Biochemist: The target is bacterial 7,8-dihydroneopterin aldolase, with the sequence: MDKIVIKGVEFYAFHGVLPEEKALGQKFILDLELGIDLRDAGRSDDLSKTVSYKEVLDFTEEIVTKNRFDLIEALAEEVAGGILNKFSLIKEVMVRVHKPGAPLRQKLSDVYVEVKRGR

The starting nanobody, numbered sequentially along its chain, is: QVQLQESGGGLVQPGGSLRLSCAASGSSISNAIMGWYRQAPGKQRELVAAIFSQGFRYYADSVKGRFTISRDNAKNTVYLQMNSLKPEDTAVYYCTAFFRGRPTLYWGQGTQVTVSS

The two are predicted to dock like this:
Amino acid sequence: MDKIVIKGVEFYAFHGVLPEEKALGQKFILDLELGIDLRDAGRSDDLSKTVSYKEVLDFTEEIVTKNRFDLIEALAEEVAGGILNKFSLIKEVMVRVHKPGAPLRQKLSDVYVEVKRGR
Amino acid sequence: QVQLQESGGGLVQPGGSLRLSCAASGSSISNAIMGWYRQAPGKQRELVAAIFSQGFRYYADSVKGRFTISRDNAKNTVYLQMNSLKPEDTAVYYCTAFFRGRPTLYWGQGTQVTVSS
Repeated sequence: MDKIVIKGVEFYAFHGVLPEEKALGQKFILDLELGIDLRDAGRSDDLSKTVSYKEVLDFTEEIVTKNRFDLIEALAEEVAGGILNKFSLIKEVMVRVHKPGAPLRQKLSDVYVEVKRGR
Repeated sequence: QVQLQESGGGLVQPGGSLRLSCAASGSSISNAIMGWYRQAPGKQRELVAAIFSQGFRYYADSVKGRFTISRDNAKNTVYLQMNSLKPEDTAVYYCTAFFRGRPTLYWGQGTQVTVSS
């Protein structure tokens, strides 16, 4: 399936189980893959046949910044569900949520969750 | 098996009010994203309102200030209060649900709302 890919979008938010995370917040990085048939938009040069990635990002930002979850798994689910609910042309979505500031003893490059949801 | 059943549609005069209900069975809505779509004849479906699991609400610009989405998790039901109805609100209204951990969006069968003098 054709897709629109948005990588590395940063949001500041207050997700996490620890009191410090809830009080101080941290950076979260999202990757989105939007499964959509792009053939009609490509043939016609018609904006109504595709989805604006600006609108998807604005809506995603509202979800990420106006909610507080303990788990990034729940955040990823909510973003995926919101996108599918809002944008009828999107047939499937992959959401990856990175938490680079995760308070872990071990040294690592990154931690993220990835969900894929569809209709 | 998950099912969504809409009710509360009907004929109403301009300026009137209706309250749509959507009862869910087969899964709890407590962690679900619940929504209302509408489709007028000859037009694309549009998301009218959504309520997220923690209470964040989204509204289309065309209904903002007139429509209110709410939920009652104990009754497993979501509502759409529609005030100050206009002829352009005439459409079939569909309830939708996205349940955490399930792969797909669920749809009801729809309820007709007609705003006419």

Structural biologist: All the structures and binding effects we discuss are computed, and none is measured.

Biochemist: What does S53Y, in the binder's CDR2, do?

Structural biologist: Computed binding goes down. S53 hydrogen-bonds to target E78 through both its backbone and its side chain, whereas the tyrosine mutant has no reliable pose. A bulky ring may not fit where the small hydroxyl sits.

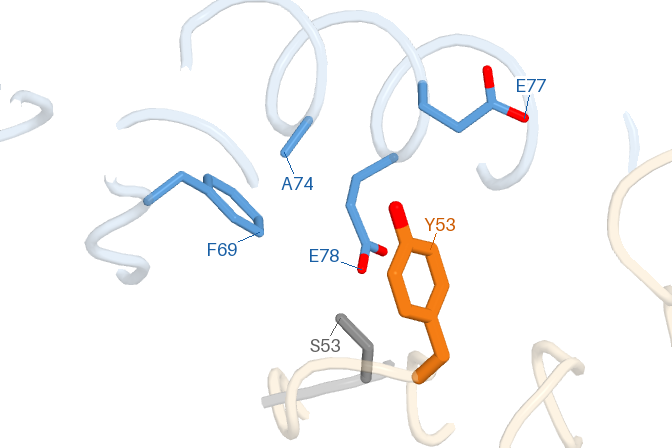
S53Y beside target F69, A74, E77 and E78, with the old side chain gray, the new one orange and the target's residues blue. Each close-up shows one of several predicted models, with close polar atoms joined by dashes; the text counts only contacts that most of the models share.

Biochemist: What about F98Y with G101P, both in CDR3?

Structural biologist: This mutant is a poorer predicted binder. Originally, F98 rests against target G81, L84 and R117, and the G101 backbone hydrogen-bonds to target E77. The mutant's placement is uncertain. Proline lacks a backbone NH and stiffens the loop, but the added hydroxyl could also be responsible.

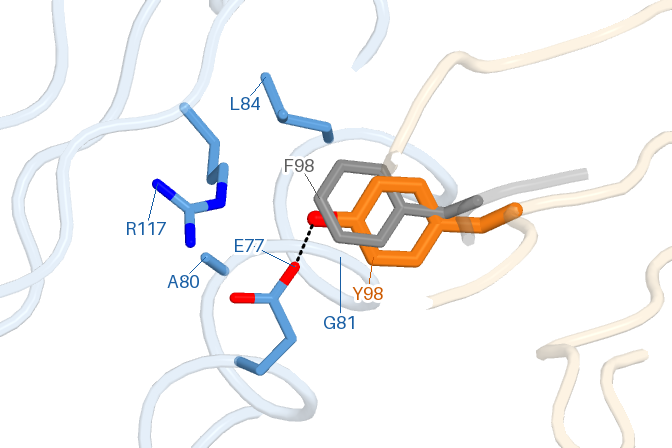
F98Y with target E77, A80, G81, L84 and R117.

Biochemist: And S53D together with T104V in CDR3?

Structural biologist: The modelled interaction gets weaker, and no dependable pose emerges. Aspartate would put a negative charge beside target E78, the serine's partner. T104 only grazes target G118 and R119, so I suspect repulsion at 53, though the pair doesn't isolate it.

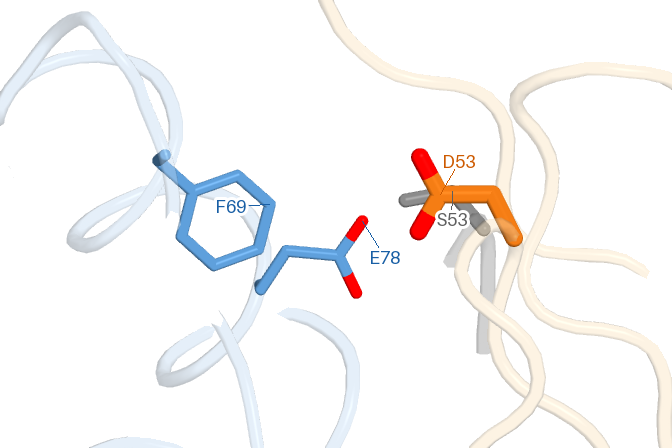
S53D near target F69 and E78.

Biochemist: How does Y58D in CDR2 fare?

Structural biologist: Computed binding goes up. Y58 lies against target F59 and K86, hydrogen-bonding to the lysine. Aspartate still touches F59 and forms a salt bridge with K86, so pairing opposite charges probably explains the gain. This becomes the best design so far.

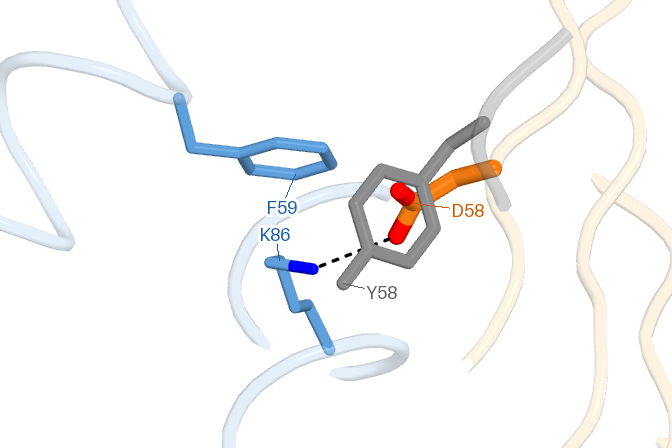
Y58D with target F59 and K86.

Biochemist: On that background, what happens with F98D and L105T in CDR3?

Structural biologist: The modelled interface deteriorates sharply. In the best design so far, F98 covers target G81 and R117, while L105 touches target R119 and makes a backbone-to-backbone hydrogen bond with target G118. The mutant cannot be placed with confidence, perhaps because two hydrophobic side chains turn small and polar.

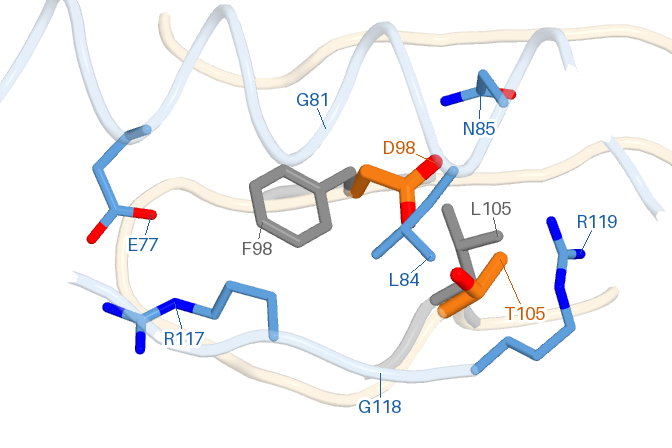
F98D and L105T, laid onto the earlier design's pose, with target E77, G81, L84, N85, R117, G118 and R119.

Biochemist: What about F52R and Q54S in CDR2?

Structural biologist: That pair is predicted to bind much worse, with no trustworthy pose. F52 nestles among target F59, I63, E78 and G82, a partly hydrophobic patch that may tolerate a charged arginine poorly. Q54 touches target F69 and hydrogen-bonds to the target's R68 backbone, which serine may be too short to reach.

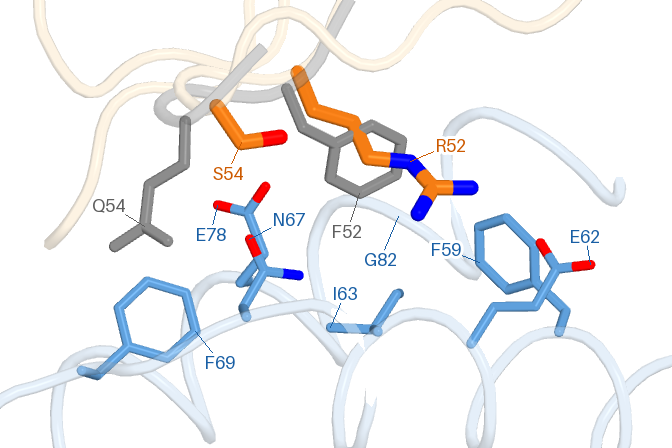
F52R and Q54S among target F59, E62, I63, N67, F69, E78 and G82.

Biochemist: Suppose D58E is combined with F98L.

Structural biologist: Computed binding falls steeply, and the pose is unresolved. Glutamate keeps the charge that pairs with target K86 but is longer, while leucine removes the flat ring lying on target G81 and R117. Either change of shape could be costly.

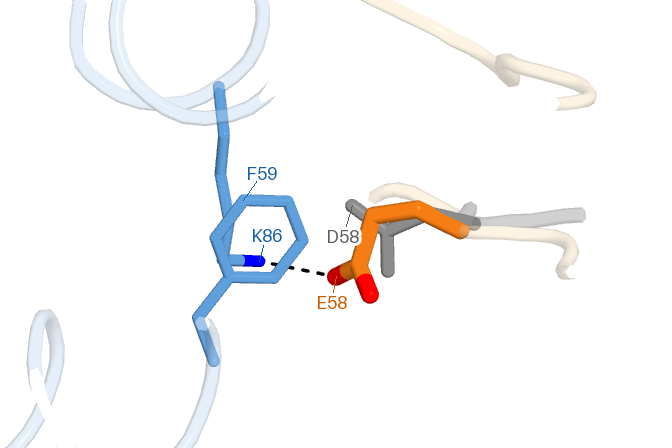
D58E with target F59 and K86.

Biochemist: And F98L with L105S?

Structural biologist: It is a far poorer predicted binder, without a convincing pose. D58 is intact here, but the ring at 98 again goes, along with the leucine against target R119. CDR3 may depend on that packing, though I can't divide the blame.

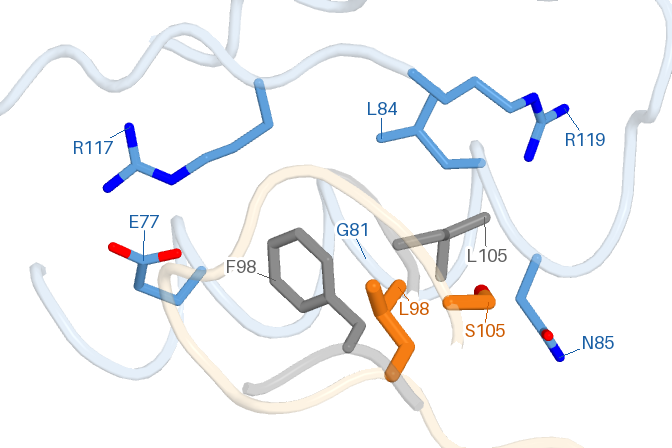
F98L and L105S with target E77, G81, L84, N85, R117 and R119.

Biochemist: Back in CDR2, what do S53L and F56I do?

Structural biologist: The modelled interaction gets much weaker. Leucine cannot supply the serine's side-chain hydrogen bond to target E78, and isoleucine replaces a ring resting on target E62. The mutant's position is too uncertain to say which contacts survive.

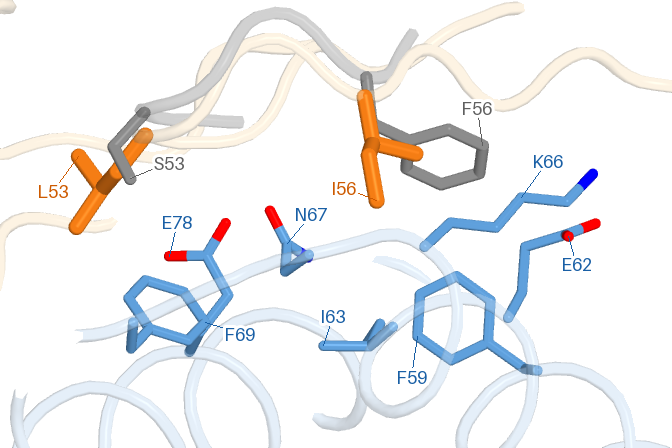
F56I and S53L near target F59, E62, I63, K66, N67, F69 and E78.

Biochemist: How about F56W with its neighbour R57T?

Structural biologist: The modelled interface improves. Where F56 touches only target E62, tryptophan spreads across F59, E62 and K66 on that helix. Neither residue at 57 makes steady contact, so the broader ring is the likelier cause, although an indirect effect of threonine is possible. Both substitutions join the best design so far.

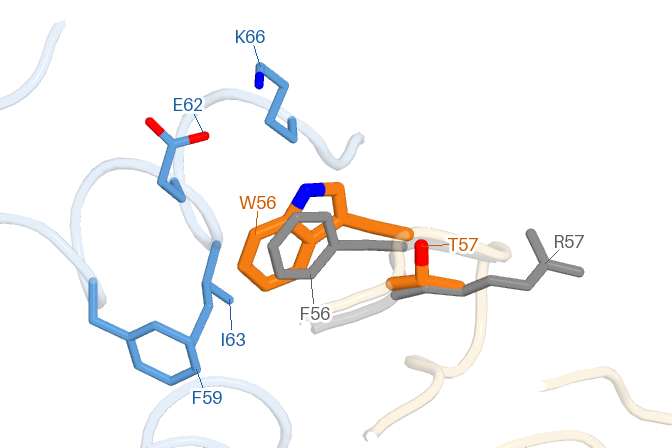
F56W and R57T with target F59, E62, I63 and K66.

Biochemist: What follows from W56D plus R100Y in CDR3?

Structural biologist: Computed binding drops a long way, and no credible pose remains. Aspartate replaces the broad ring with a negative charge near target E62. R100 leans on target E77 and forms a salt bridge with target E78, which neutral tyrosine cannot do. Both changes plausibly hurt.

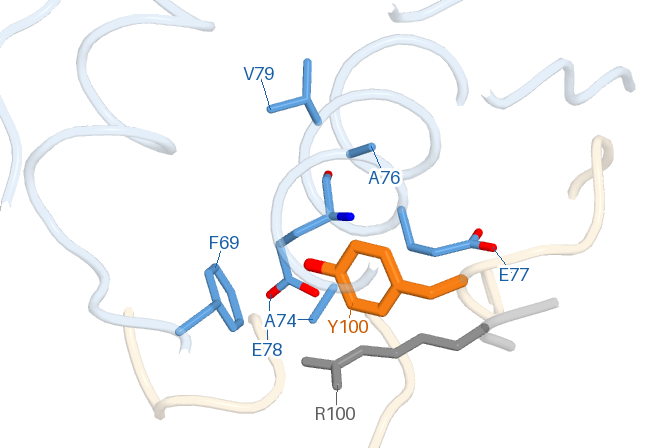
R100Y, laid onto the earlier design's pose, with target F69, A74, A76, E77, E78 and V79.

Biochemist: And S53V alone?

Structural biologist: It is predicted to bind far worse. Valine keeps the backbone hydrogen bond to target E78 and presses against that residue, but the side-chain bond disappears. New contacts from binder Q54, D58 and L105 don't compensate. A branched, nonpolar group seems ill suited beside this carboxylate.

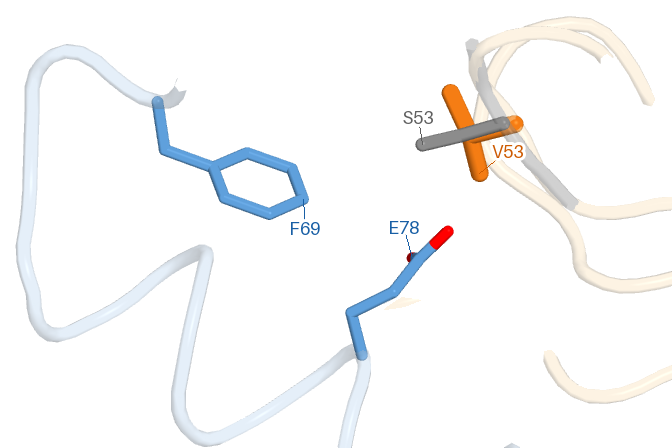
S53V beside target F69 and E78.

Biochemist: What about F52Y with T96L in CDR3?

Structural biologist: This mutant is a better predicted binder. Y52 keeps target F59 and E78 but loses I63 and G82, and L96 packs against target N85 where threonine hydrogen-bonded to it. Binder I33, Q54 and L105 gain contacts with target N85, N67 and L84, respectively. Meanwhile, binder D58 leaves target F59, and binder R100 loses its salt bridge. These mixed changes don't clearly explain the gain or single out either substitution. Both carry forward into the best design so far.

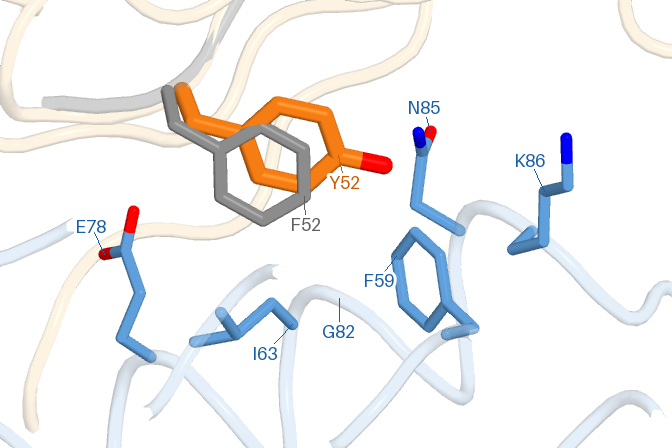
F52Y with target F59, I63, E78, G82, N85 and K86.

Biochemist: What does P103T do in CDR3?

Structural biologist: The modelled interaction weakens. Threonine retains the backbone hydrogen bond to target G118, but binder T104 loses its contact with that glycine and binder L105 loses its backbone bond to it. Proline's rigidity probably keeps this stretch aligned with the target's strand.

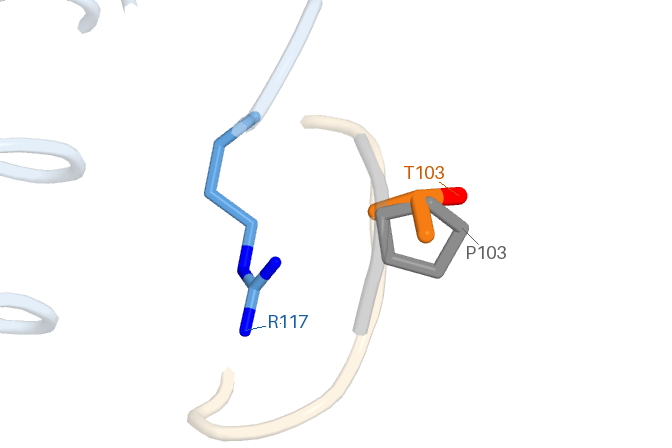
P103T near target R117.

Biochemist: And S53N?

Structural biologist: Computed binding goes down substantially. Asparagine keeps both hydrogen bonds to target E78 and adds packing there, while binder Y52 gains target G82 and binder I33 loses target N85. Those contacts don't account for so large a drop. Every replacement tried here is bigger than serine, so space may be the constraint.

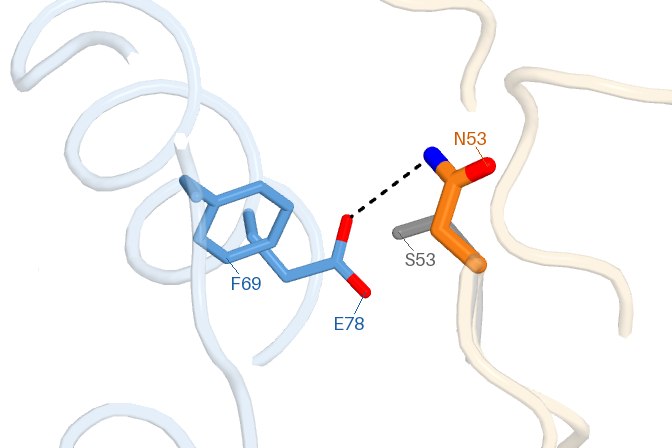
S53N beside target F69 and E78.

Biochemist: How do Q54E and W56Y fare together?

Structural biologist: The modelled interface deteriorates. E54 still touches target N67 and F69 but loses the hydrogen bond to the target's R68 backbone, perhaps because glutamate lacks glutamine's donor group. Y56 touches only target K66, giving up tryptophan's contacts with F59 and E62. Either loss could matter.

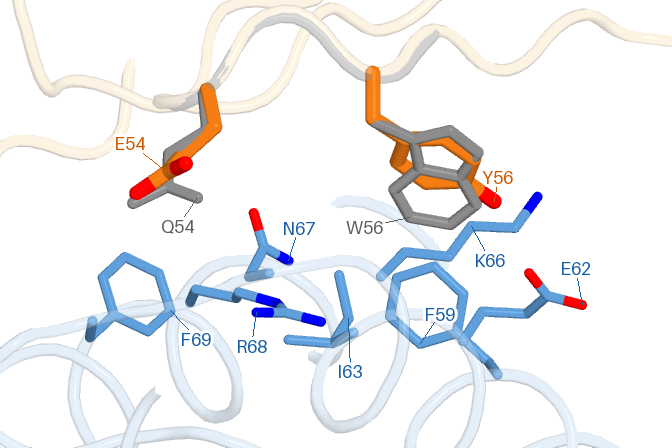
Q54E and W56Y with target F59, E62, I63, K66, N67, R68 and F69.

Biochemist: What about Q54W with F98L?

Structural biologist: It is predicted to bind much worse, and its pose is uncertain. Tryptophan may crowd the target's N67 to F69 loop, where glutamine hydrogen-bonds, and leucine removes the ring against target G81 and R117. Every mutant containing F98L fares badly, but each also carries another substitution.

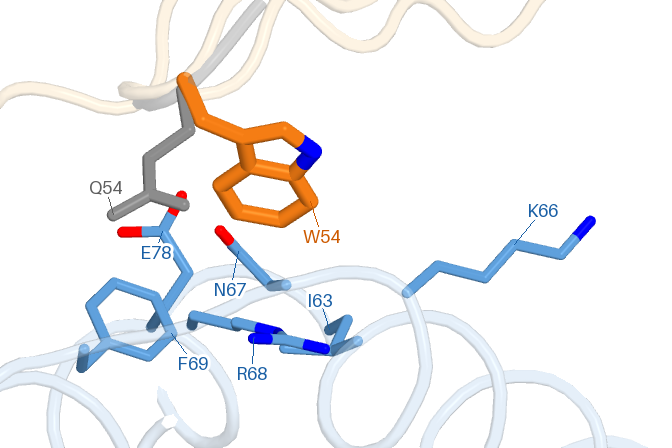
Q54W with target I63, K66, N67, R68, F69 and E78.

Biochemist: Which design comes out best overall?

Structural biologist: The one carrying F52Y, F56W, R57T, Y58D and T96L. It is a far better predicted binder than the start, with moderate confidence in its modelled interface. Its sequence is: QVQLQESGGGLVQPGGSLRLSCAASGSSISNAIMGWYRQAPGKQRELVAAIYSQGWTDYADSVKGRFTISRDNAKNTVYLQMNSLKPEDTAVYYCLAFFRGRPTLYWGQGTQVTVSS

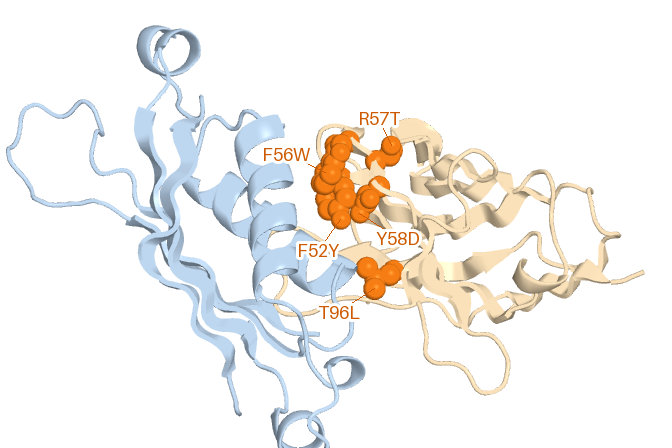
The whole final complex, with the target pale blue, the binder pale orange and side chains that differ from the start as orange spheres.

Biochemist: So what does this target want from a binder?

Structural biologist: In CDR2, the predictions favor an aromatic ring at 52 against target F59 and E78, and a small serine at 53 hydrogen-bonding to E78. They favor glutamine at 54 for the target's R68 backbone, tryptophan at 56 across target F59 and E62, and aspartate at 58 opposite target K86.

In CDR3, they favor phenylalanine at 98 over target G81 and R117, and proline at 103 and leucine at 105, whose backbones pair with target G118. The best design also has leucine at 96 against target N85, and R100 and G101 beside target E77.

The clearest changes to avoid for predicted binding are enlarging S53, even with its hydrogen bonds preserved, and replacing P103 with threonine. Removing the rings at 52, 56 or 98 and shrinking L105 also look unfavorable, although that evidence comes only from paired substitutions.